# Reading a minibinder interface on an archaeal MaoC-like protein

The surface this binder covers runs from a largely hydrophobic patch of helices, across an exposed strand edge, to loops rich in methionine and basic residues. It belongs to a MaoC-like domain-containing protein from Archaea.

Target sequence: MLKISDYKVGDVVKDQFEGVTRDLLRAYAKASGDTNPIHTNDVVAERAGLKGIIAHGLFSTGLITKLFEDHLEQGKTGKLIEVNIEMRGMVRCGDLIITEATVKKIERKRVFFKVEQRTITKVDIKDTNGNLVEQFEAGERGYISEKDIERGLVKTKEAPGGILTYRERVSTPGTAIIELFE

Starting minibinder, 74 residues: GDDDDPNIPDPDYDDPELELYVRLAAESALRGGAELVRSAPVPNRSGREVLLARFRVPADVYRRVSDFHSGRLR

This is the structural model for those sequences.
Amino acid sequence: MLKISDYKVGDVVKDQFEGVTRDLLRAYAKASGDTNPIHTNDVVAERAGLKGIIAHGLFSTGLITKLFEDHLEQGKTGKLIEVNIEMRGMVRCGDLIITEATVKKIERKRVFFKVEQRTITKVDIKDTNGNLVEQFEAGERGYISEKDIERGLVKTKEAPGGILTYRERVSTPGTAIIELFE
Amino acid sequence: GDDDDPNIPDPDYDDPELELYVRLAAESALRGGAELVRSAPVPNRSGREVLLARFRVPADVYRRVSDFHSGRLR
Repeated sequence: MLKISDYKVGDVVKDQFEGVTRDLLRAYAKASGDTNPIHTNDVVAERAGLKGIIAHGLFSTGLITKLFEDHLEQGKTGKLIEVNIEMRGMVRCGDLIITEATVKKIERKRVFFKVEQRTITKVDIKDTNGNLVEQFEAGERGYISEKDIERGLVKTKEAPGGILTYRERVSTPGTAIIELFE
Repeated sequence: GDDDDPNIPDPDYDDPELELYVRLAAESALRGGAELVRSAPVPNRSGREVLLARFRVPADVYRRVSDFHSGRLR
């Protein structure tokens, strides 16, 4: 079982989530009671000035809190004391969400984390001749801005069929505090 | 190269979609029970100030949202 002595500054707790889908976002809207149609209806989101539906900000926050609850074995070894977040980037269908918490300070039985939740948004796959092999929603709907490119957030890697272009950015930065029982 | 060095850069508030998102997300977070802890103005190219907000998420709120992701809330 985890004890306070098991932690050191720089330790990382992380998880990832695949499968942000329209059905999942509709289910969250129902479960949360926040039924604003910008989360469930692309046409309404577009009329409001968005390029398509976006996840609720607290949908993404829930992945942060789940990370800590799983880490603490659902309260067996300690408890989550505080979560603070900023909502800096949209989460959309097709996104891979990586939640990463880094220990910054340890004080008595409390561990203080910096939280960085990043999104990975696939754009396209092109073969070595530059021919389009696959177009993802982000490429089709234009989710990647010129600023994302200017900031170096758009990256490439090898993938089946060619070279995948994707964006990686921090969407939900924050902090968290846990308290260990021992 | 030093993508990991600076603090997370401010959003591009000259992008009207992102400016809209920040406002909508703040409204949604407050409806969901998050508490505003701090806001800081960030100017955009047009001279408007956009407020970046930091939210504290109370225990009853984050427990409900984590229960959804764990399949315990329907």

The binder's first helix lies along the target loops, its second strand pairs with the strand edge, and its second helix covers the helical patch. All structures and binding outcomes here come from calculation, not experiment. Each variant is compared with the baseline, meaning the best design so far, and substitutions always refer to the binder.

## The helices and the paired strand

V65F is predicted to be tolerated, with no real gain. In the second helix, valine nestles against target Y28, L58 and G62. Phenylalanine keeps L58 but trades the others for target T61, so the larger side chain seems to rearrange the packing without improving it. Valine stays.

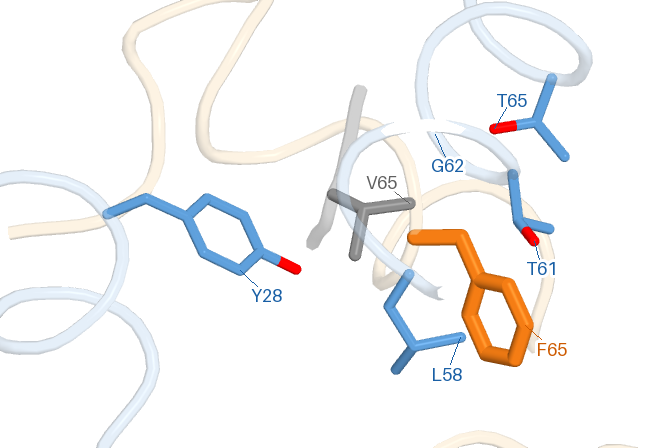
V65F with target Y28, L58, T61, G62 and T65; the old side chain is gray, the new one orange and the target's residues blue. In every panel, a dashed line is a polar contact in that particular model; the text follows the consensus of the predictions, so the two can differ.

S66E, next door, comes out neutral in the calculation. Serine touches target T65 and hydrogen-bonds to target E69. Glutamate lies along target T65, K66 and E69 without that bond, and its positive and negative neighbors may offset each other. The baseline is unchanged.

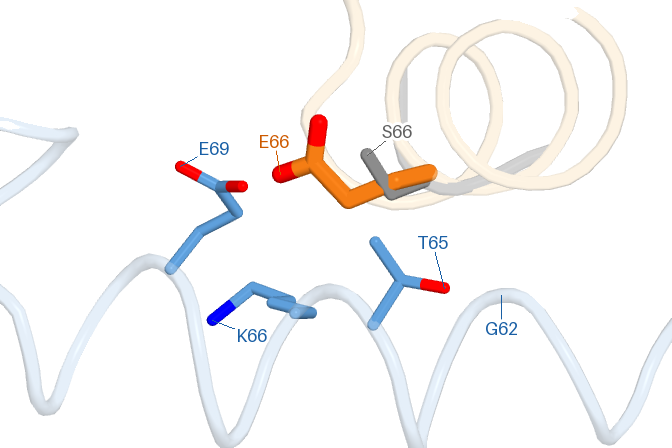
S66E beside target G62, T65, K66 and E69.

R31K makes no appreciable difference to the prediction and is not kept. This first-helix arginine forms a salt bridge with target D34, and lysine, also long and positive, preserves it.

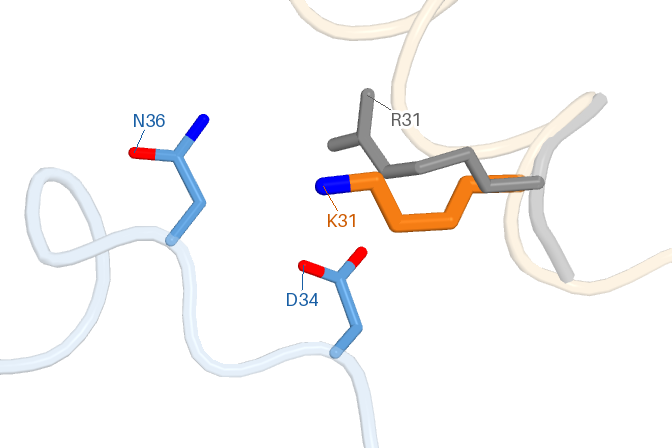
R31K with target D34 and N36.

The calculation is indifferent to R56T. On the second strand, arginine only grazes target E82, V83 and N84, while threonine hydrogen-bonds to the V83 backbone and to N84. Losses elsewhere, including binder V57's contact with target T61, may cancel the benefit. Arginine remains.

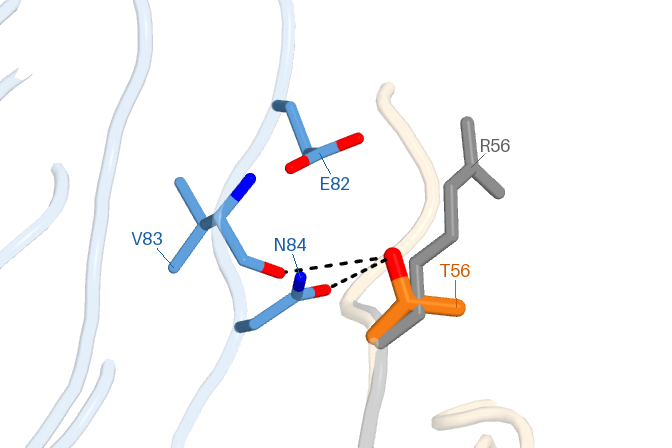
R56T alongside target E82, V83 and N84.

## The N-terminal loop and the helical patch

I8E is favored by the calculation and enters the baseline. In the binder's N-terminal loop, isoleucine rests against target R88, V170 and P173, with a backbone hydrogen bond to R88. Glutamate has no persistent partner in this model, although binder Y21 now reaches target R88. An acidic residue may suit this basic neighborhood or let the loop settle differently, but the contacts alone do not explain the gain.

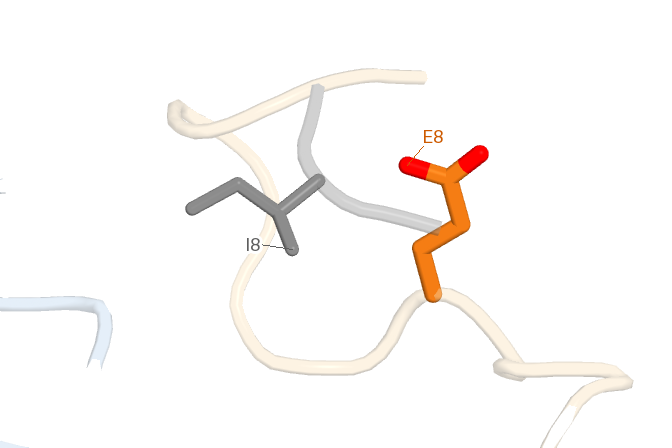
I8E, with the old binder superimposed on the new pose and no target residue near enough to draw.

V65R is predicted to be tolerated. Arginine retains valine's contacts with target Y28, L58 and G62 and adds a hydrogen bond to Y28. Its aliphatic stem can stand in for a hydrophobic residue, while the bond may only repay the cost of partly burying a charge. It is not carried forward.

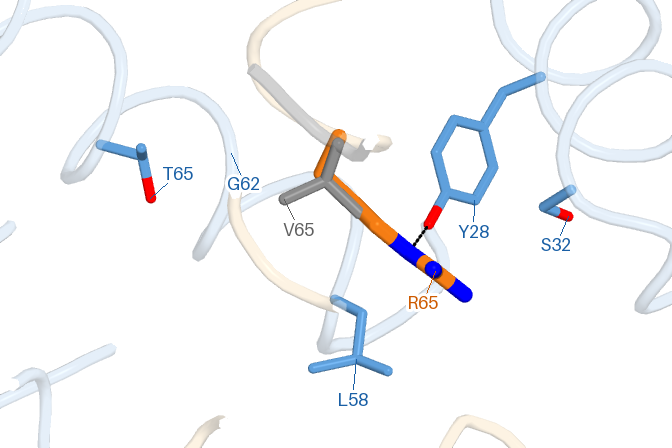
V65R among target Y28, S32, L58, G62 and T65.

G32L is predicted to be severely damaging. The glycine only brushes target L58, and leucine presses against it. Meanwhile, binder Y21 loses its contact with target R88 and its hydrogen bond to the target G89 backbone, and binder V57 loses its packing against target V83. Such scattered losses suggest that the added bulk pushes the binder out of its seat. Glycine is retained.

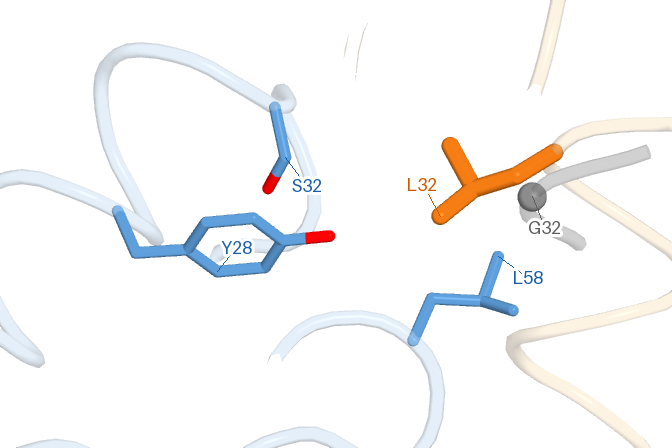
G32L with target Y28, S32 and L58.

Y62R is predicted to be advantageous and joins I8E in the baseline. In the second helix, both residues lie against target T65, L80 and V83 and hydrogen-bond to the L80 backbone. A backbone hydrogen bond from position 62 to target T65 disappears, but binder S66 now bonds to T65, and binder H69 reaches target K66. The benefit may come from how the whole helix settles.

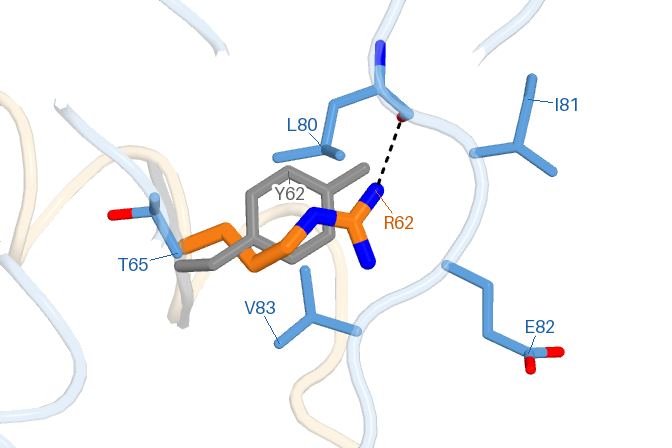
Y62R against target T65, L80, I81, E82 and V83.

## The charged rim

D3E leaves the prediction essentially level and is set aside. Neither acid holds a lasting target contact from this spot near the binder's N-terminus, so an extra methylene apparently has little to act on.

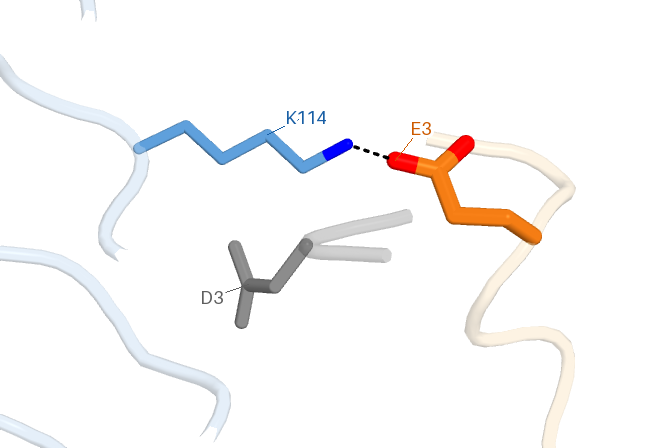
D3E near target K114, with the old binder overlaid on the new pose.

P11K is neither favored nor disfavored by the calculation. The loop proline leans on target R88, whereas lysine meets target R151 and makes a backbone hydrogen bond to it. This looks like an even exchange of partners, and proline stays.

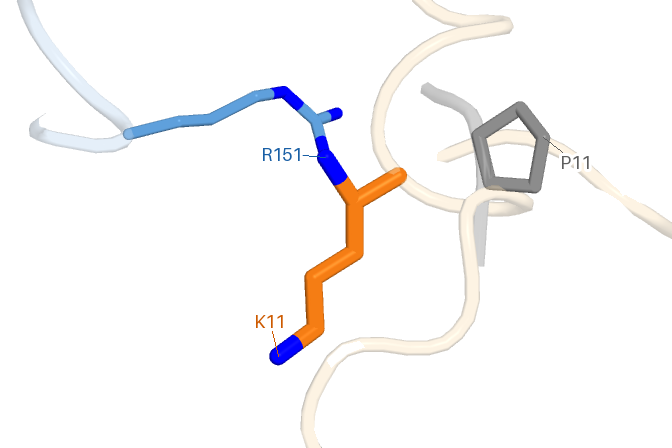
P11K and target R151, with the old binder superimposed on the new pose.

R31K, now on the baseline carrying I8E and Y62R, is again predicted to be neutral. Lysine once more keeps the salt bridge to target D34 and adds some packing there, without earning a place in the design.

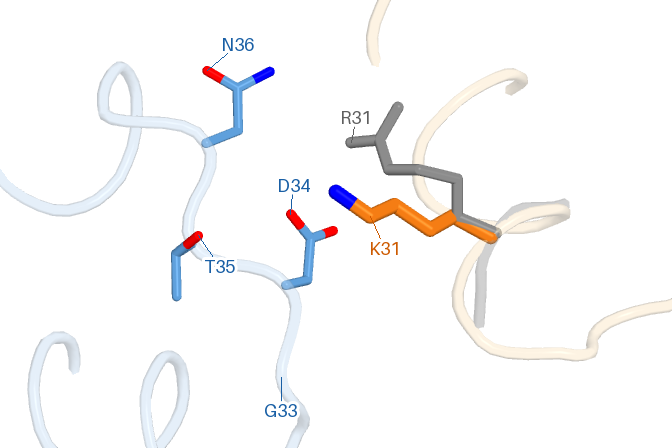
R31K beside target G33, D34, T35 and N36.

The calculation favors N7I, which is carried forward. Asparagine has no stable target contact, and isoleucine only skims target E86 and R88. Further along the loop, however, binder Y13 gains a hydrogen bond to the target R88 backbone, and binder D14 forms a salt bridge with target K147. Binder L24 also reaches target L50, while binder R54 loses its bond to target T175. The effect is probably indirect, through a repositioned loop.

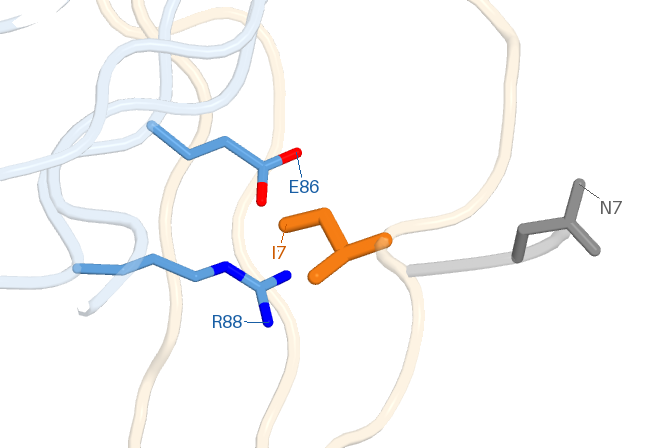
N7I near target E86 and R88, with the old binder overlaid on the new pose.

D3E, repeated with I7 in place, is predicted to be tolerated but brings no advantage. Aspartate now lightly touches target N84, and glutamate approaches the like-charged target E82. A new salt bridge from binder E17 to target K51 may help offset any repulsion. Aspartate remains.

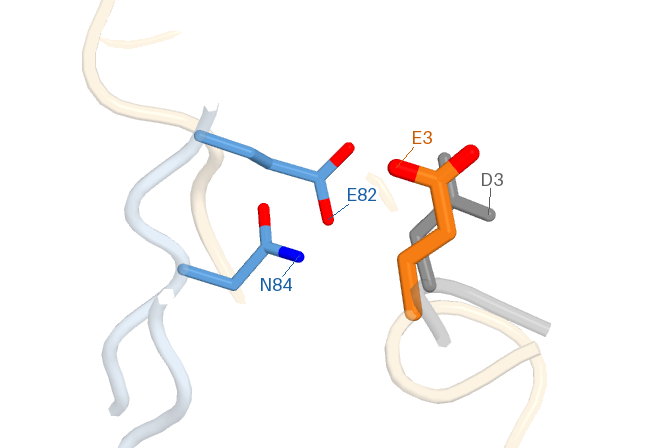
D3E with target E82 and N84.

## Side chains along the helices and strand edge

V65L is computed to be on a par with the baseline and is not adopted. Leucine keeps valine's contacts with target Y28, L58 and G62 and adds T61, just as binder V57 loses that same threonine. The packing seems to be redistributed rather than increased.

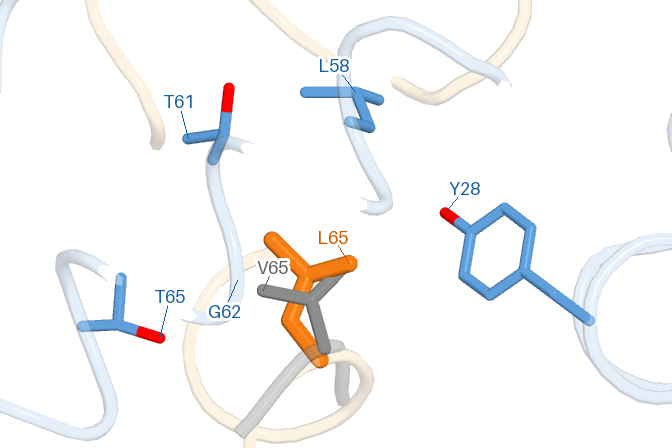
V65L among target Y28, L58, T61, G62 and T65.

R31V is predicted to be tolerated. The salt bridge to target D34 disappears, and valine scarcely reaches that residue. Exposed ion pairs compete with water and often contribute little, which would explain why arginine, lysine and valine fare alike. The baseline keeps arginine.

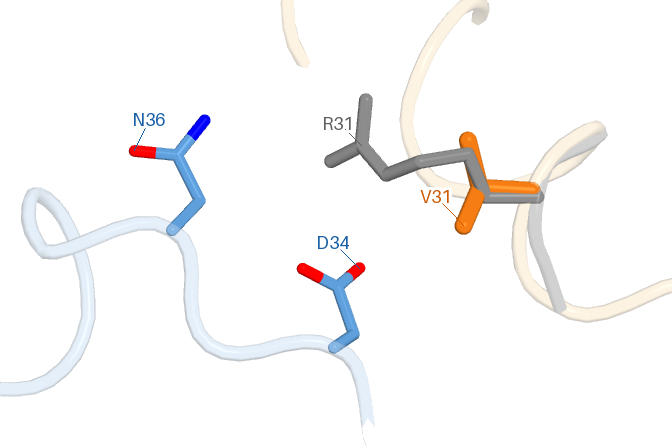
R31V beside target D34 and N36.

With R62W, the prediction holds steady, so arginine stays. Tryptophan gives up the hydrogen bond to the target L80 backbone but still covers target T65, L80 and V83, extending to I81 and E82. Broader packing may replace the bond, and positive charge appears unnecessary here.

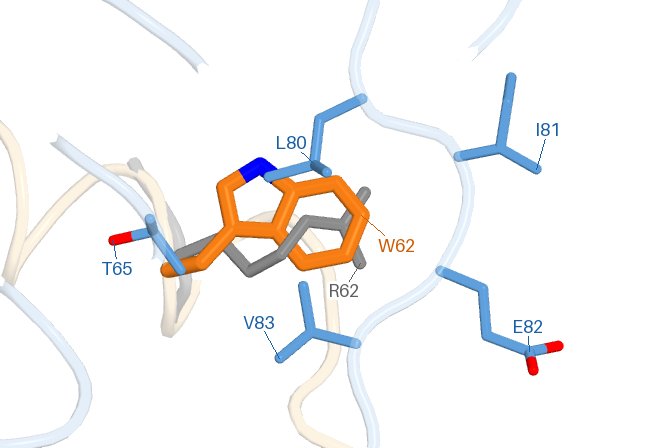
R62W against target T65, L80, I81, E82 and V83.

R56Y registers as neutral in the calculation and is not kept. In this baseline, arginine forms a salt bridge with target E82, while tyrosine simply rests against it. Together with the threonine variant, this suggests that the strand depends more on its neighboring backbone bonds than on this side chain.

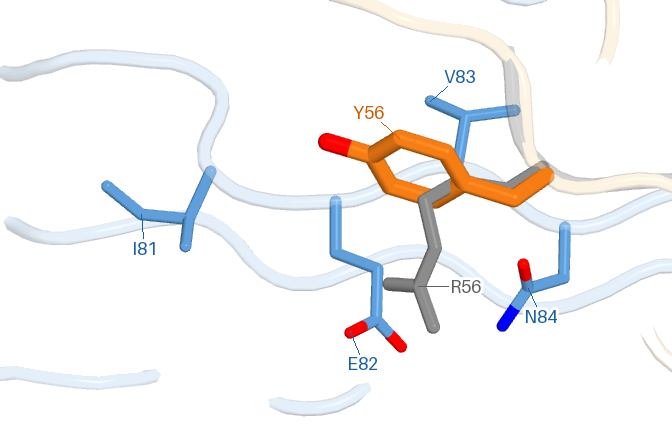
R56Y alongside target I81, E82, V83 and N84.

L18H is disfavored by the calculation. In the first helix, leucine sits against target M90, and histidine exchanges that contact for a hydrogen bond to the target R88 backbone. Binder D15 also loses its hold on target S145 and K147. Despite polar gains elsewhere, histidine seems a poor replacement for a hydrophobic partner to methionine. Leucine is retained.

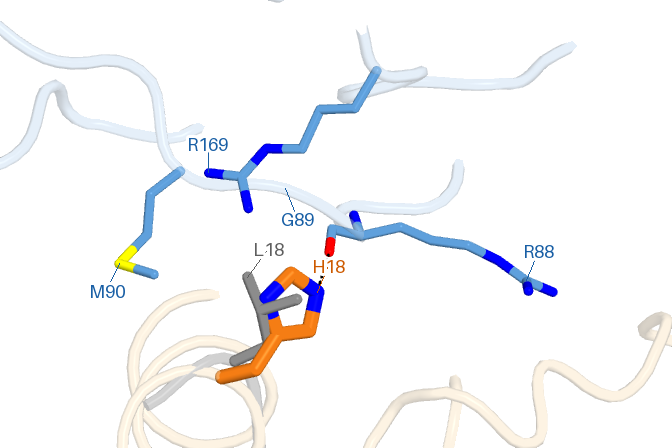
L18H with target R88, G89, M90 and R169.

## The whole interface

The best design overall carries N7I, I8E and Y62R, and the calculation strongly favors it over the start.

Final sequence: GDDDDPIEPDPDYDDPELELYVRLAAESALRGGAELVRSAPVPNRSGREVLLARFRVPADVRRRVSDFHSGRLR

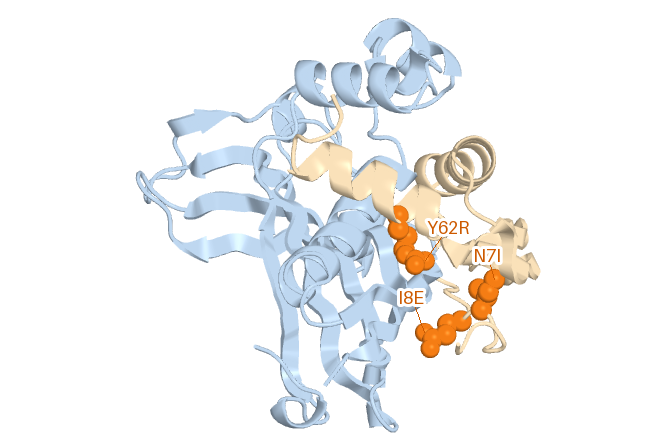
The final complex, with the target pale blue, the binder pale orange and side chains that differ from the start as orange spheres.

The predictions favor a first helix with a hydrophobic face: binder L18 and Y21 on target M90, binder Y21, A25 and A29 around target M87, and binder L20 and L24 on target L50. Binder F55 and V57 pair through their backbones with target I85 and V83, while binder F68 and H69 place rings around target F59. Of these positions only 18 is varied, so the other roles rest on modelled contacts alone.

At binder position 62, arginine is favored over tyrosine, and tryptophan does about as well as arginine. In the N-terminal loop, isoleucine at 7 and glutamate at 8 are preferred, probably for their effect on the loop near target R88, to which E8 makes a backbone hydrogen bond in the final model. Binder positions 3, 11, 31, 56, 65 and 66 accept the substitutions tried without benefit.

The predictions argue against histidine in place of the hydrophobic L18 and, most strongly, against leucine's bulk at G32. They favor keeping that glycine and judging any added contact by what happens to the rest of the interface.